Client: The target is L-dopachrome isomerase from Trichuris muris: MPMITVASSVPADQIPVEFCSLLTDLLAAMLQKPRERVVVHLMSDQRVRVGNSDEPSVVASLSSIGKIGADFNQEHLNQLCSFFRKHLNVSPKNTVVRFVDLIPINVAWNGQLRDK

The starting nanobody is: EVQLQASGGGFVQPGGSLRLSCAASGYTSNIFIMGWFRQAPGKEREFVSAITNRDSPTTYYADSVKGRFTISRDNSKNTVYLQMNSLRAEDTATYYCAPAFIISRNYFDPNEDYWGQGTQVTVSS

Predicted complex (target, then binder):
């Protein structure tokens, strides 16, 4: 169950209407999961500040059961930074991503834990 | 550091075939997507095809080449291939391989840090 939360200072009217569907496509490809198993949560118009910058920014959390860790995270970051730069006009220096490797028993959907 | 070398270009008549190779030296497990791009004189670079480096690879094609080109990879040789069939004059270009970023299903950006020399494909009668 891949999940991403994206909190951004970018106003909603500057975000493509297809942003969430395109991000679903990216995550499905990156994590090799069906699109219907991907969750995207976009929070626009947020008060977000990365370091000393007042520039547009993103704080994101990418979680998945597997495909998270030392062998994957740098490329996930590279893809996400390019995606956020293109669609949000947010540079990598203003993009922070937390990676979370989920244990199946700690994830639930459709009334069931994902350990089954 | 990863180094990419595109090769296999040449002169071919319309309707002919060529197979391009993109050989990687160095460790490539960090590269999620490899892409082929092309540039004709006086035109902007355009996306041609891409393939993911995952257990079940996904392939992507520009509409202009779909059905005629096939991308594949051989992980034992760290090489990505572009089989180009039914070549047309408008396929004439310098072809480049590079790591790629998904922007949408039909639009990829190349990683410019790896933008190599390319290989020339010329389709003419």
């Amino acid at each position: 169950m891949p999940m991403i939360t994206v909190a951004s200072s970018v106003p909603a009217d500057q975000i493509p209407v297809e942003f969430c569907s395109l991000l679903t496509d990216l995550l499905a490809a990156m994590l090799q999961k069906p699109r219907e198993r991907v969750v995207v949560h976009l929070m626009s118009d947020q008060r977000v500040r990365v370091g000393n910058s007042d520039e547009p920014s993103v704080v994101a959390s990418l979680s998945s059961i597997g495909k998270i860790g030392a062998d994957f995270n740098q490329e996930h970051l590279n893809q996400l930074c390019s995606f956020f730069r293109k669609h949000l006009n947010v540079s990598p220096k203003n993009t922070v991503v937390r990676f979370v490797d989920l244990i199946p028993i700690n994830v639930a959907w459709n009334g069931q834990l994902r350990d089954k | 550091e990863v180094q990419l070398q595109a090769s296999g270009g040449g002169f071919v008549q319309p309707g002919g075939s060529l197979r391009l190779s993109c050989a990687a030296s160095g460790y490539t497990s960090n590269i999620f997507i490899m892409g082929w791009f092309r540039q004709a004189p006086g035109k902007e670079r355009e996306f041609v095809s891409a393939i993911t480096n995952r257990d079940s690879p996904t392939t992507y094609y520009a509409d202009s080449v779909k059905g005629r080109f096939t991308i594949s990879r051989d992980n034992s040789k760290n090489t990505v291939y572009l089989q180009m069939n039914s070549l047309r004059a408008e396929d004439t270009a310098t072809y480049y391989c590079a790591p790629a970023f998904i922007i949408s299903r039909n639009y990829f950006d190349p990683n410019e840090d790896y933008w190599g020399q390319g290989t020339q494909v010329t389709v003419s009668s």

Where does it sit?

Consultant: On a mostly helical surface, numbering each chain sequentially. The target presents hydrophobic Leu22, Leu26, Met30 and Phe83 among polar residues including Asp25, Gln32, Glu75, Gln79 and Lys86. All three binder CDRs reach it. Every structure here, and every gain, loss or tie, is a computational estimate rather than a measurement.

Client: Should F32L with R54Y go into affinity maturation?

Consultant: Yes, predicted binding improves, making this candidate the template, our running best. In CDR1, Leu32 keeps the phenylalanine's packing on target Met30 and Glu75 but loses Ala29. In CDR2, Tyr54 retains the arginine's Gln32 contact and hydrogen bond to the Met30 backbone, adding packing on Met30 and Lys67. That may help, but neither change is isolated.

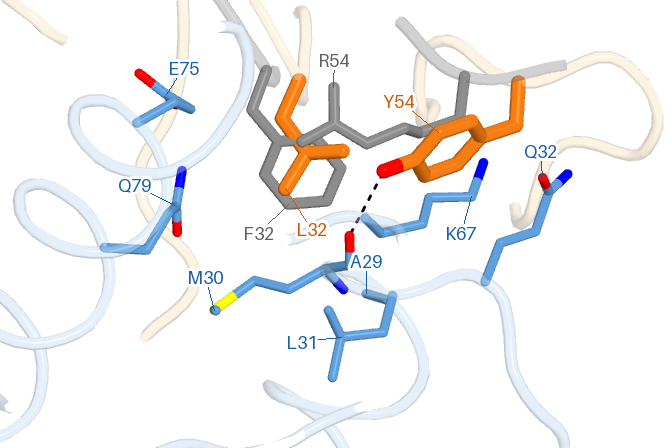
F32L and R54Y near Met30, Gln32 and Glu75, with old side chains gray, new ones orange and target residues blue. The close-ups each come from a single predicted structure, whose polar contacts are dashed; the text counts only contacts that most of the models share.

Client: Characterise the outcome of A100N.

Consultant: Predicted binding is severely impaired. Ala100 in CDR3 hydrogen-bonds through its backbone to target Gln79, whereas asparagine yields no reliable pose. There may be no room for a larger, polar group.

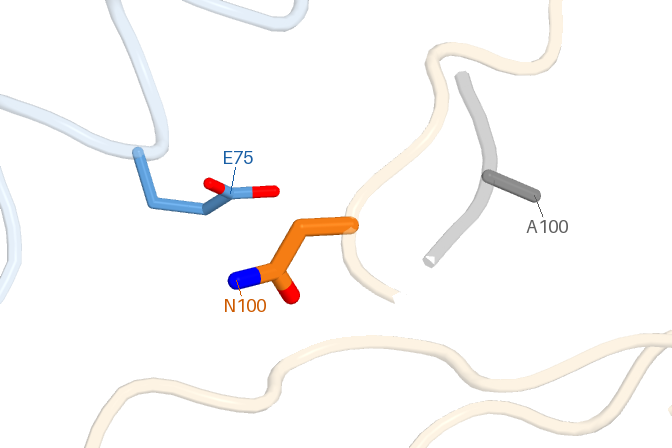
A100N overlaid on the template's pose, near target Glu75.

Client: Is I102H a gain-of-binding variant?

Consultant: No, it is predicted to lose heavily, with no dependable placement. Ile102 in CDR3 rests on target Leu26 and bonds through its backbone to Gln79. Histidine is probably too polar for that spot.

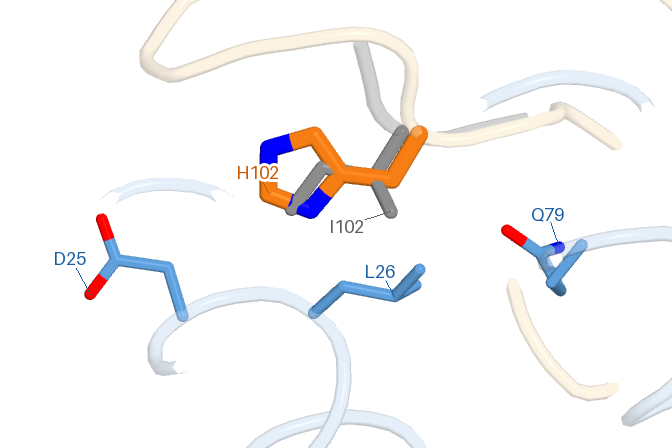
I102H overlaid on the template's pose, with target Asp25, Leu26 and Gln79.

Client: Does D109E make it bind better?

Consultant: No, modelled binding stays about the same, so Asp109 remains. Either acid at this CDR3 position forms a salt bridge with target Lys86.

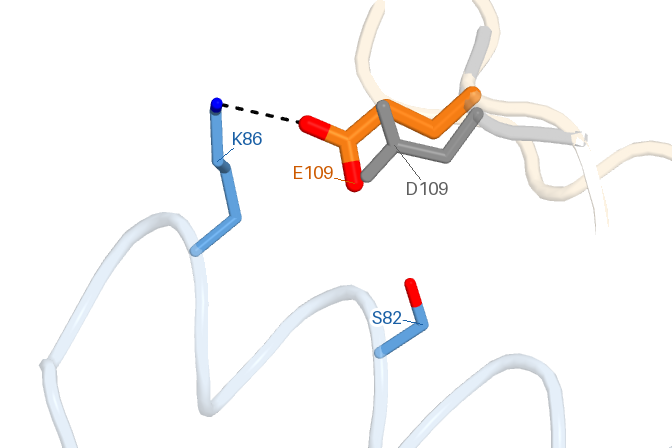
D109E beside target Ser82 and Lys86.

Client: What's the verdict on I102F?

Consultant: Favorable: much stronger predicted binding, and a new template. Phe102 keeps the isoleucine's contacts with target Leu26 and Gln79 while also packing against Asp25 and Phe83. A large nonpolar ring apparently fills this hydrophobic patch better.

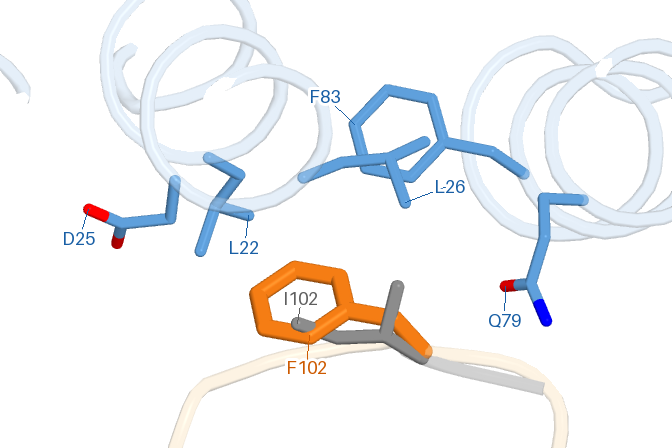
I102F among target Leu22, Asp25, Leu26, Gln79 and Phe83.

Client: Does Y54E leave affinity intact?

Consultant: No, predicted affinity drops. Glutamate still lies against target Gln32 but loses the tyrosine's hydrogen bond to the Met30 backbone, plausibly because it cannot donate one. A new backbone bond from binder Asn53 to Gln32 does not compensate.

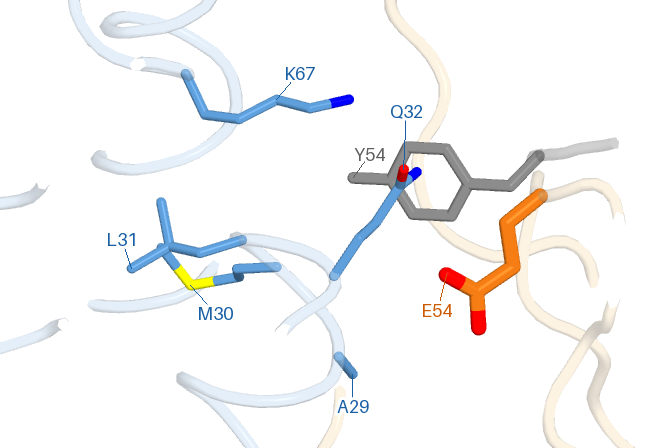
Y54E near target Met30, Gln32 and Lys67.

Client: Should L32F with D109E go forward?

Consultant: They are optional, since predicted binding barely moves; the template stands. Phe32 adds target Phe72 and His76 to the leucine's Met30 and Glu75 contacts. Glu109 bridges to Lys86, which Asp109 only grazes in this template, and binder Ile103 gains packing on His87. More contacts need not mean a better design.

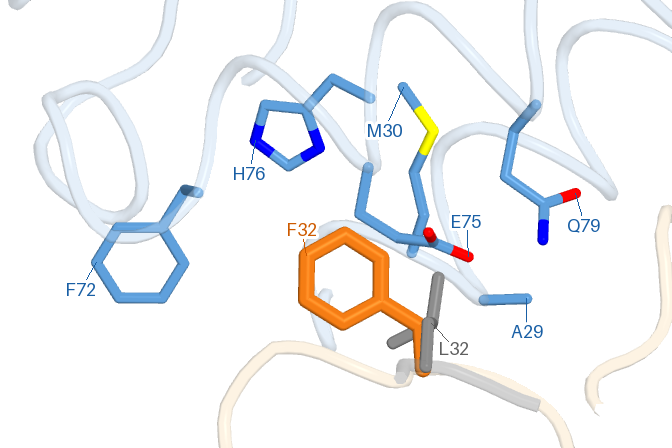
L32F with target Met30, Phe72, Glu75 and His76.

Client: How would you characterise L32Y?

Consultant: Essentially unchanged predicted binding, so leucine stays. Tyrosine keeps target Met30 and Glu75, packs on His76, and hydrogen-bonds to both His76 and the Phe72 backbone. Those bonds may only repay the cost of shedding water.

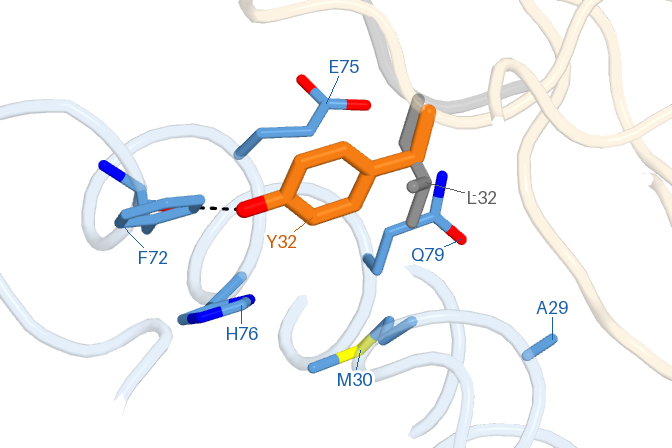
L32Y with target Met30, Phe72, Glu75 and His76.

Client: Does F101V count as a gain?

Consultant: No, it is expected to lose binding. Phe101 in CDR3 spans target Asn78, Gln79 and Ser82, while the shorter valine misses Asn78. That lost coverage seems to matter, even though binder Tyr54 picks up target Lys67.

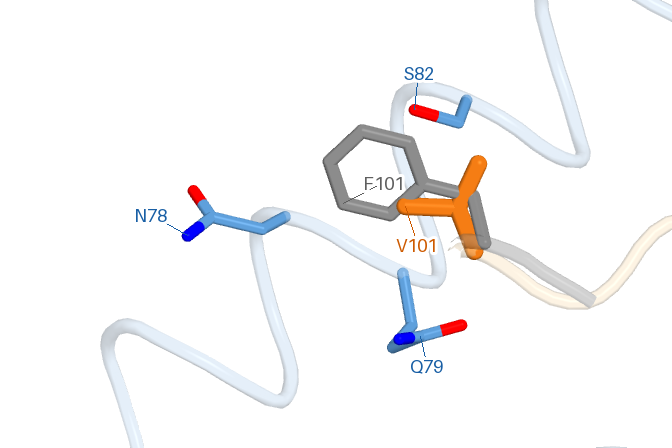
F101V against target Asn78, Gln79 and Ser82.

Client: Does I33L improve binding?

Consultant: Yes, predicted binding rises, and this becomes the template. In CDR1, Ile33 only skims target Gln79, and Leu33 skims Gln79 and Glu75. However, neighbouring Leu32 gains packing on target Ala29 and Gln79, suggesting an indirect benefit from a better-seated loop.

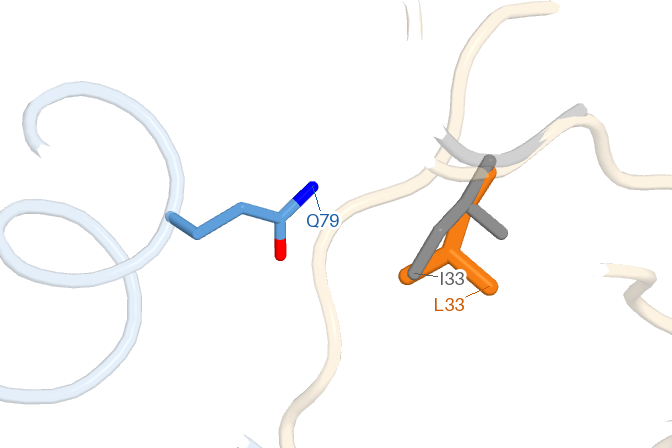
I33L near target Gln79.

Client: Your verdict on N30Y with I31Y?

Consultant: Indifferent: no real predicted difference, so neither is kept. In CDR1, Tyr30 packs on target Phe72 and Glu75, where asparagine only brushes Asp71 and Glu75. Position 31 hardly meets Glu75 either way. Both appear peripheral.

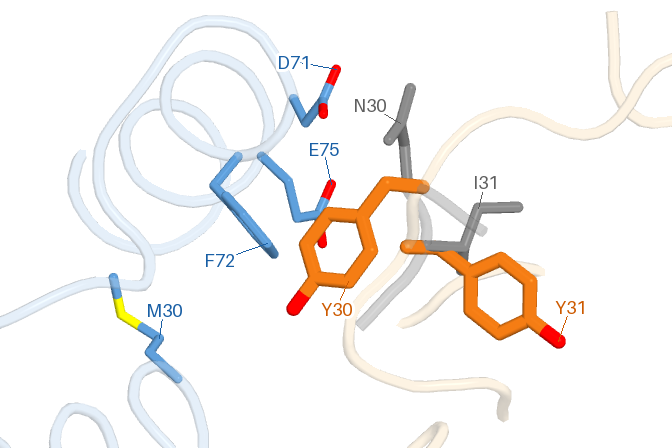
N30Y and I31Y near target Asp71, Phe72 and Glu75.

Client: Is affinity intact with I31Y alone?

Consultant: Yes, computed affinity holds, and so does the template. Tyrosine, like isoleucine, only grazes target Glu75. Binder Tyr54 gains a hydrogen bond to the target's Ala29 backbone, without evident benefit.

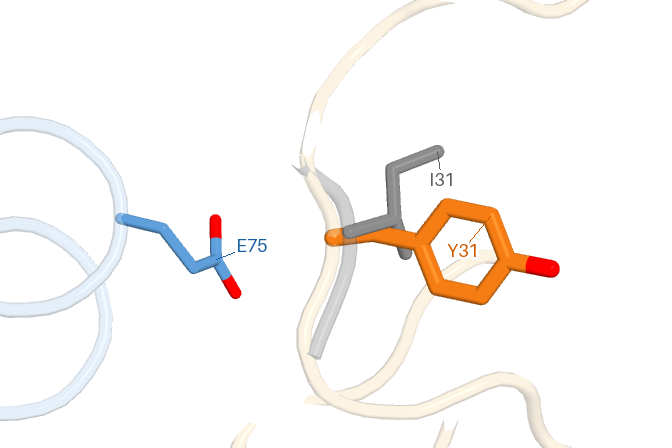
I31Y beside target Glu75.

Client: Does L33G belong in the maturation round?

Consultant: No, it is predicted to undermine binding badly, leaving no trustworthy pose. Leu33's faint contacts with target Glu75 and Gln79 cannot explain that. Its side chain may support the binding loops, which flexible glycine would loosen.

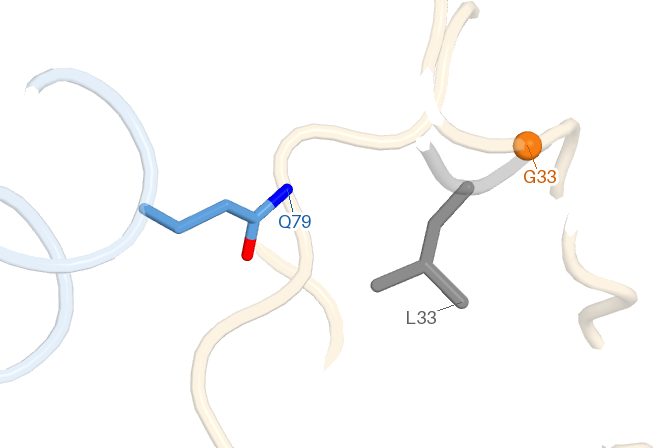
L33G overlaid on the template's pose, near target Gln79.

Client: Characterise L32Y now that Leu33 is in place.

Consultant: Predicted binding is impaired. Leu32 now packs on target Ala29, Met30, Glu75 and Gln79, with a backbone hydrogen bond to Glu75. Tyrosine loses Ala29 and that bond, although binder Tyr54 gains one to the Ala29 backbone. This change was neutral earlier, perhaps because leucine then had less to lose.

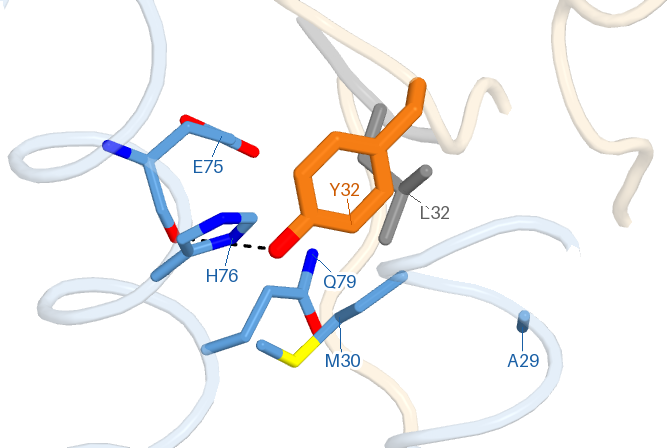
L32Y among target Ala29, Met30, Glu75 and Gln79.

Client: Should F102T be considered a gain?

Consultant: No, the predicted loss is large, and no convincing pose emerges. Phe102 covers target Leu22, Asp25, Leu26 and Phe83, with its backbone bonded to Gln79. Threonine is probably too small and polar to replace it.

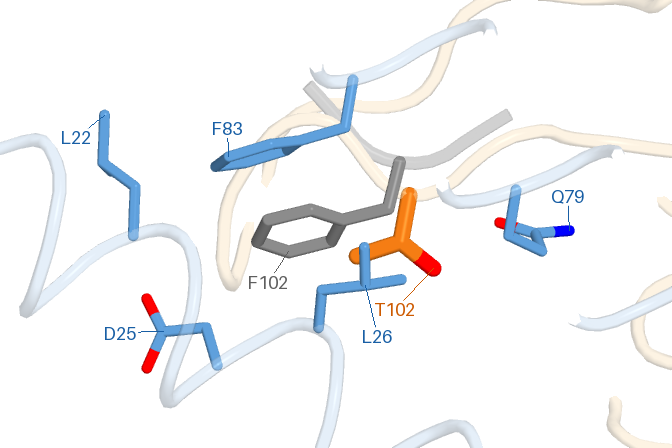
F102T overlaid on the template's pose, with target Leu22, Leu26 and Phe83.

Client: Do N30Y and Y107D together bind better?

Consultant: No, predicted binding is about level, so neither is adopted. Tyr30 only brushes target Glu75, much as asparagine does. In CDR3, Tyr107 skims target Lys86, and aspartate finds no lasting partner despite its complementary charge.

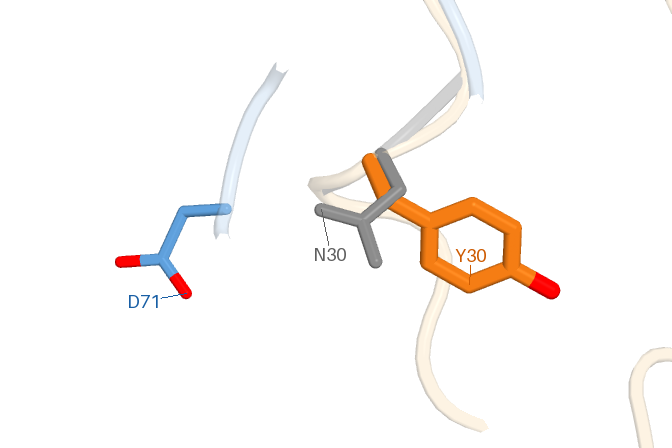
N30Y near target Asp71.

Client: What's the verdict on D109T?

Consultant: Unfavorable: weaker predicted binding. Threonine gives up the salt bridge to target Lys86 and merely grazes Ser82, while binder Leu32 loses its backbone bond to target Glu75. Since glutamate is tolerated, the negative charge probably matters.

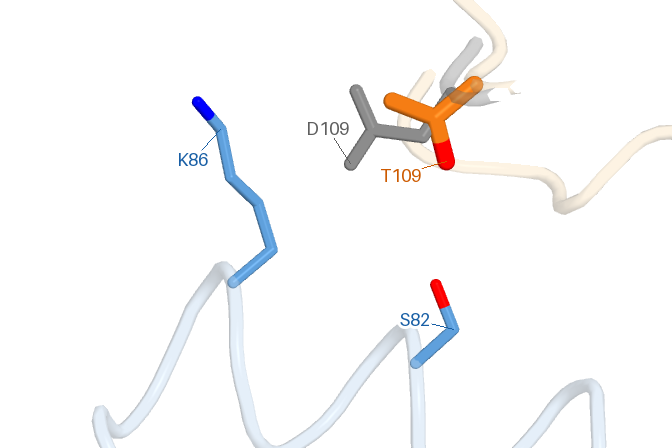
D109T beside target Ser82 and Lys86.

Client: Does F101S preserve affinity?

Consultant: No, modelled affinity falls. Serine trades the ring's packing on target Asn78, Gln79 and Ser82 for a hydrogen bond to Ser82. As with valine, a small side chain seems to leave too much uncovered.

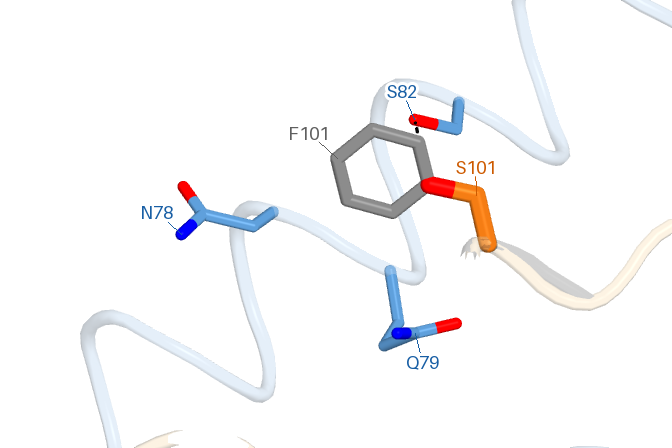
F101S with target Asn78, Gln79 and Ser82.

Client: Which design is best overall?

Consultant: The one carrying F32L, I33L, R54Y and I102F, with a confidently modelled interface and far better predicted binding than the start: EVQLQASGGGFVQPGGSLRLSCAASGYTSNILLMGWFRQAPGKEREFVSAITNYDSPTTYYADSVKGRFTISRDNSKNTVYLQMNSLRAEDTATYYCAPAFFISRNYFDPNEDYWGQGTQVTVSS

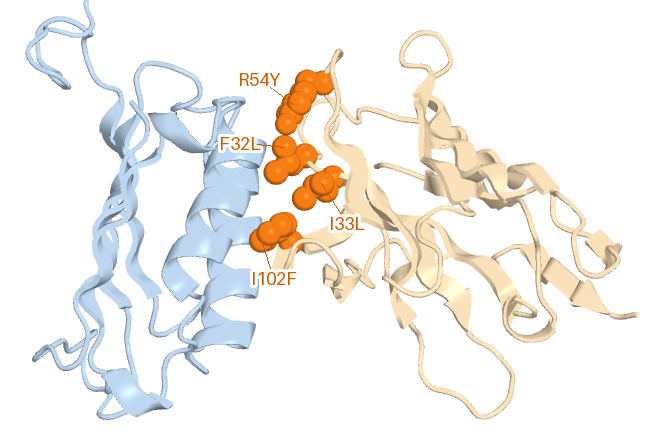
The final complex, with the target pale blue, the binder pale orange and side chains that differ from the start as orange spheres.

Client: What does this target want from a binder?

Consultant: The predictions favor a hydrophobic CDR3 anchor: Phe102 on the target's Leu22, Leu26 and Phe83, Phe101 across Asn78 to Ser82, and a small Ala100. Backbone hydrogen bonds run from binder positions 100 and 102 to target Gln79, and from Ile103 to His87. An acid at 109 pairs with target Lys86. Binder Arg105 pairs with target Asp25, though it lies near like-charged Arg35 and is never varied.

Outside CDR3, they favor Leu32 against target Ala29, Met30 and Glu75, Leu33 as likely support, and Tyr54 on target Gln32. Changes tried at binder positions 30, 31 and 107 make little difference. Avoid polar residues at 102, small ones at 101, asparagine at 100, glycine at 33, glutamate at 54, losing the charge at 109, and tyrosine at 32 once Leu33 is present.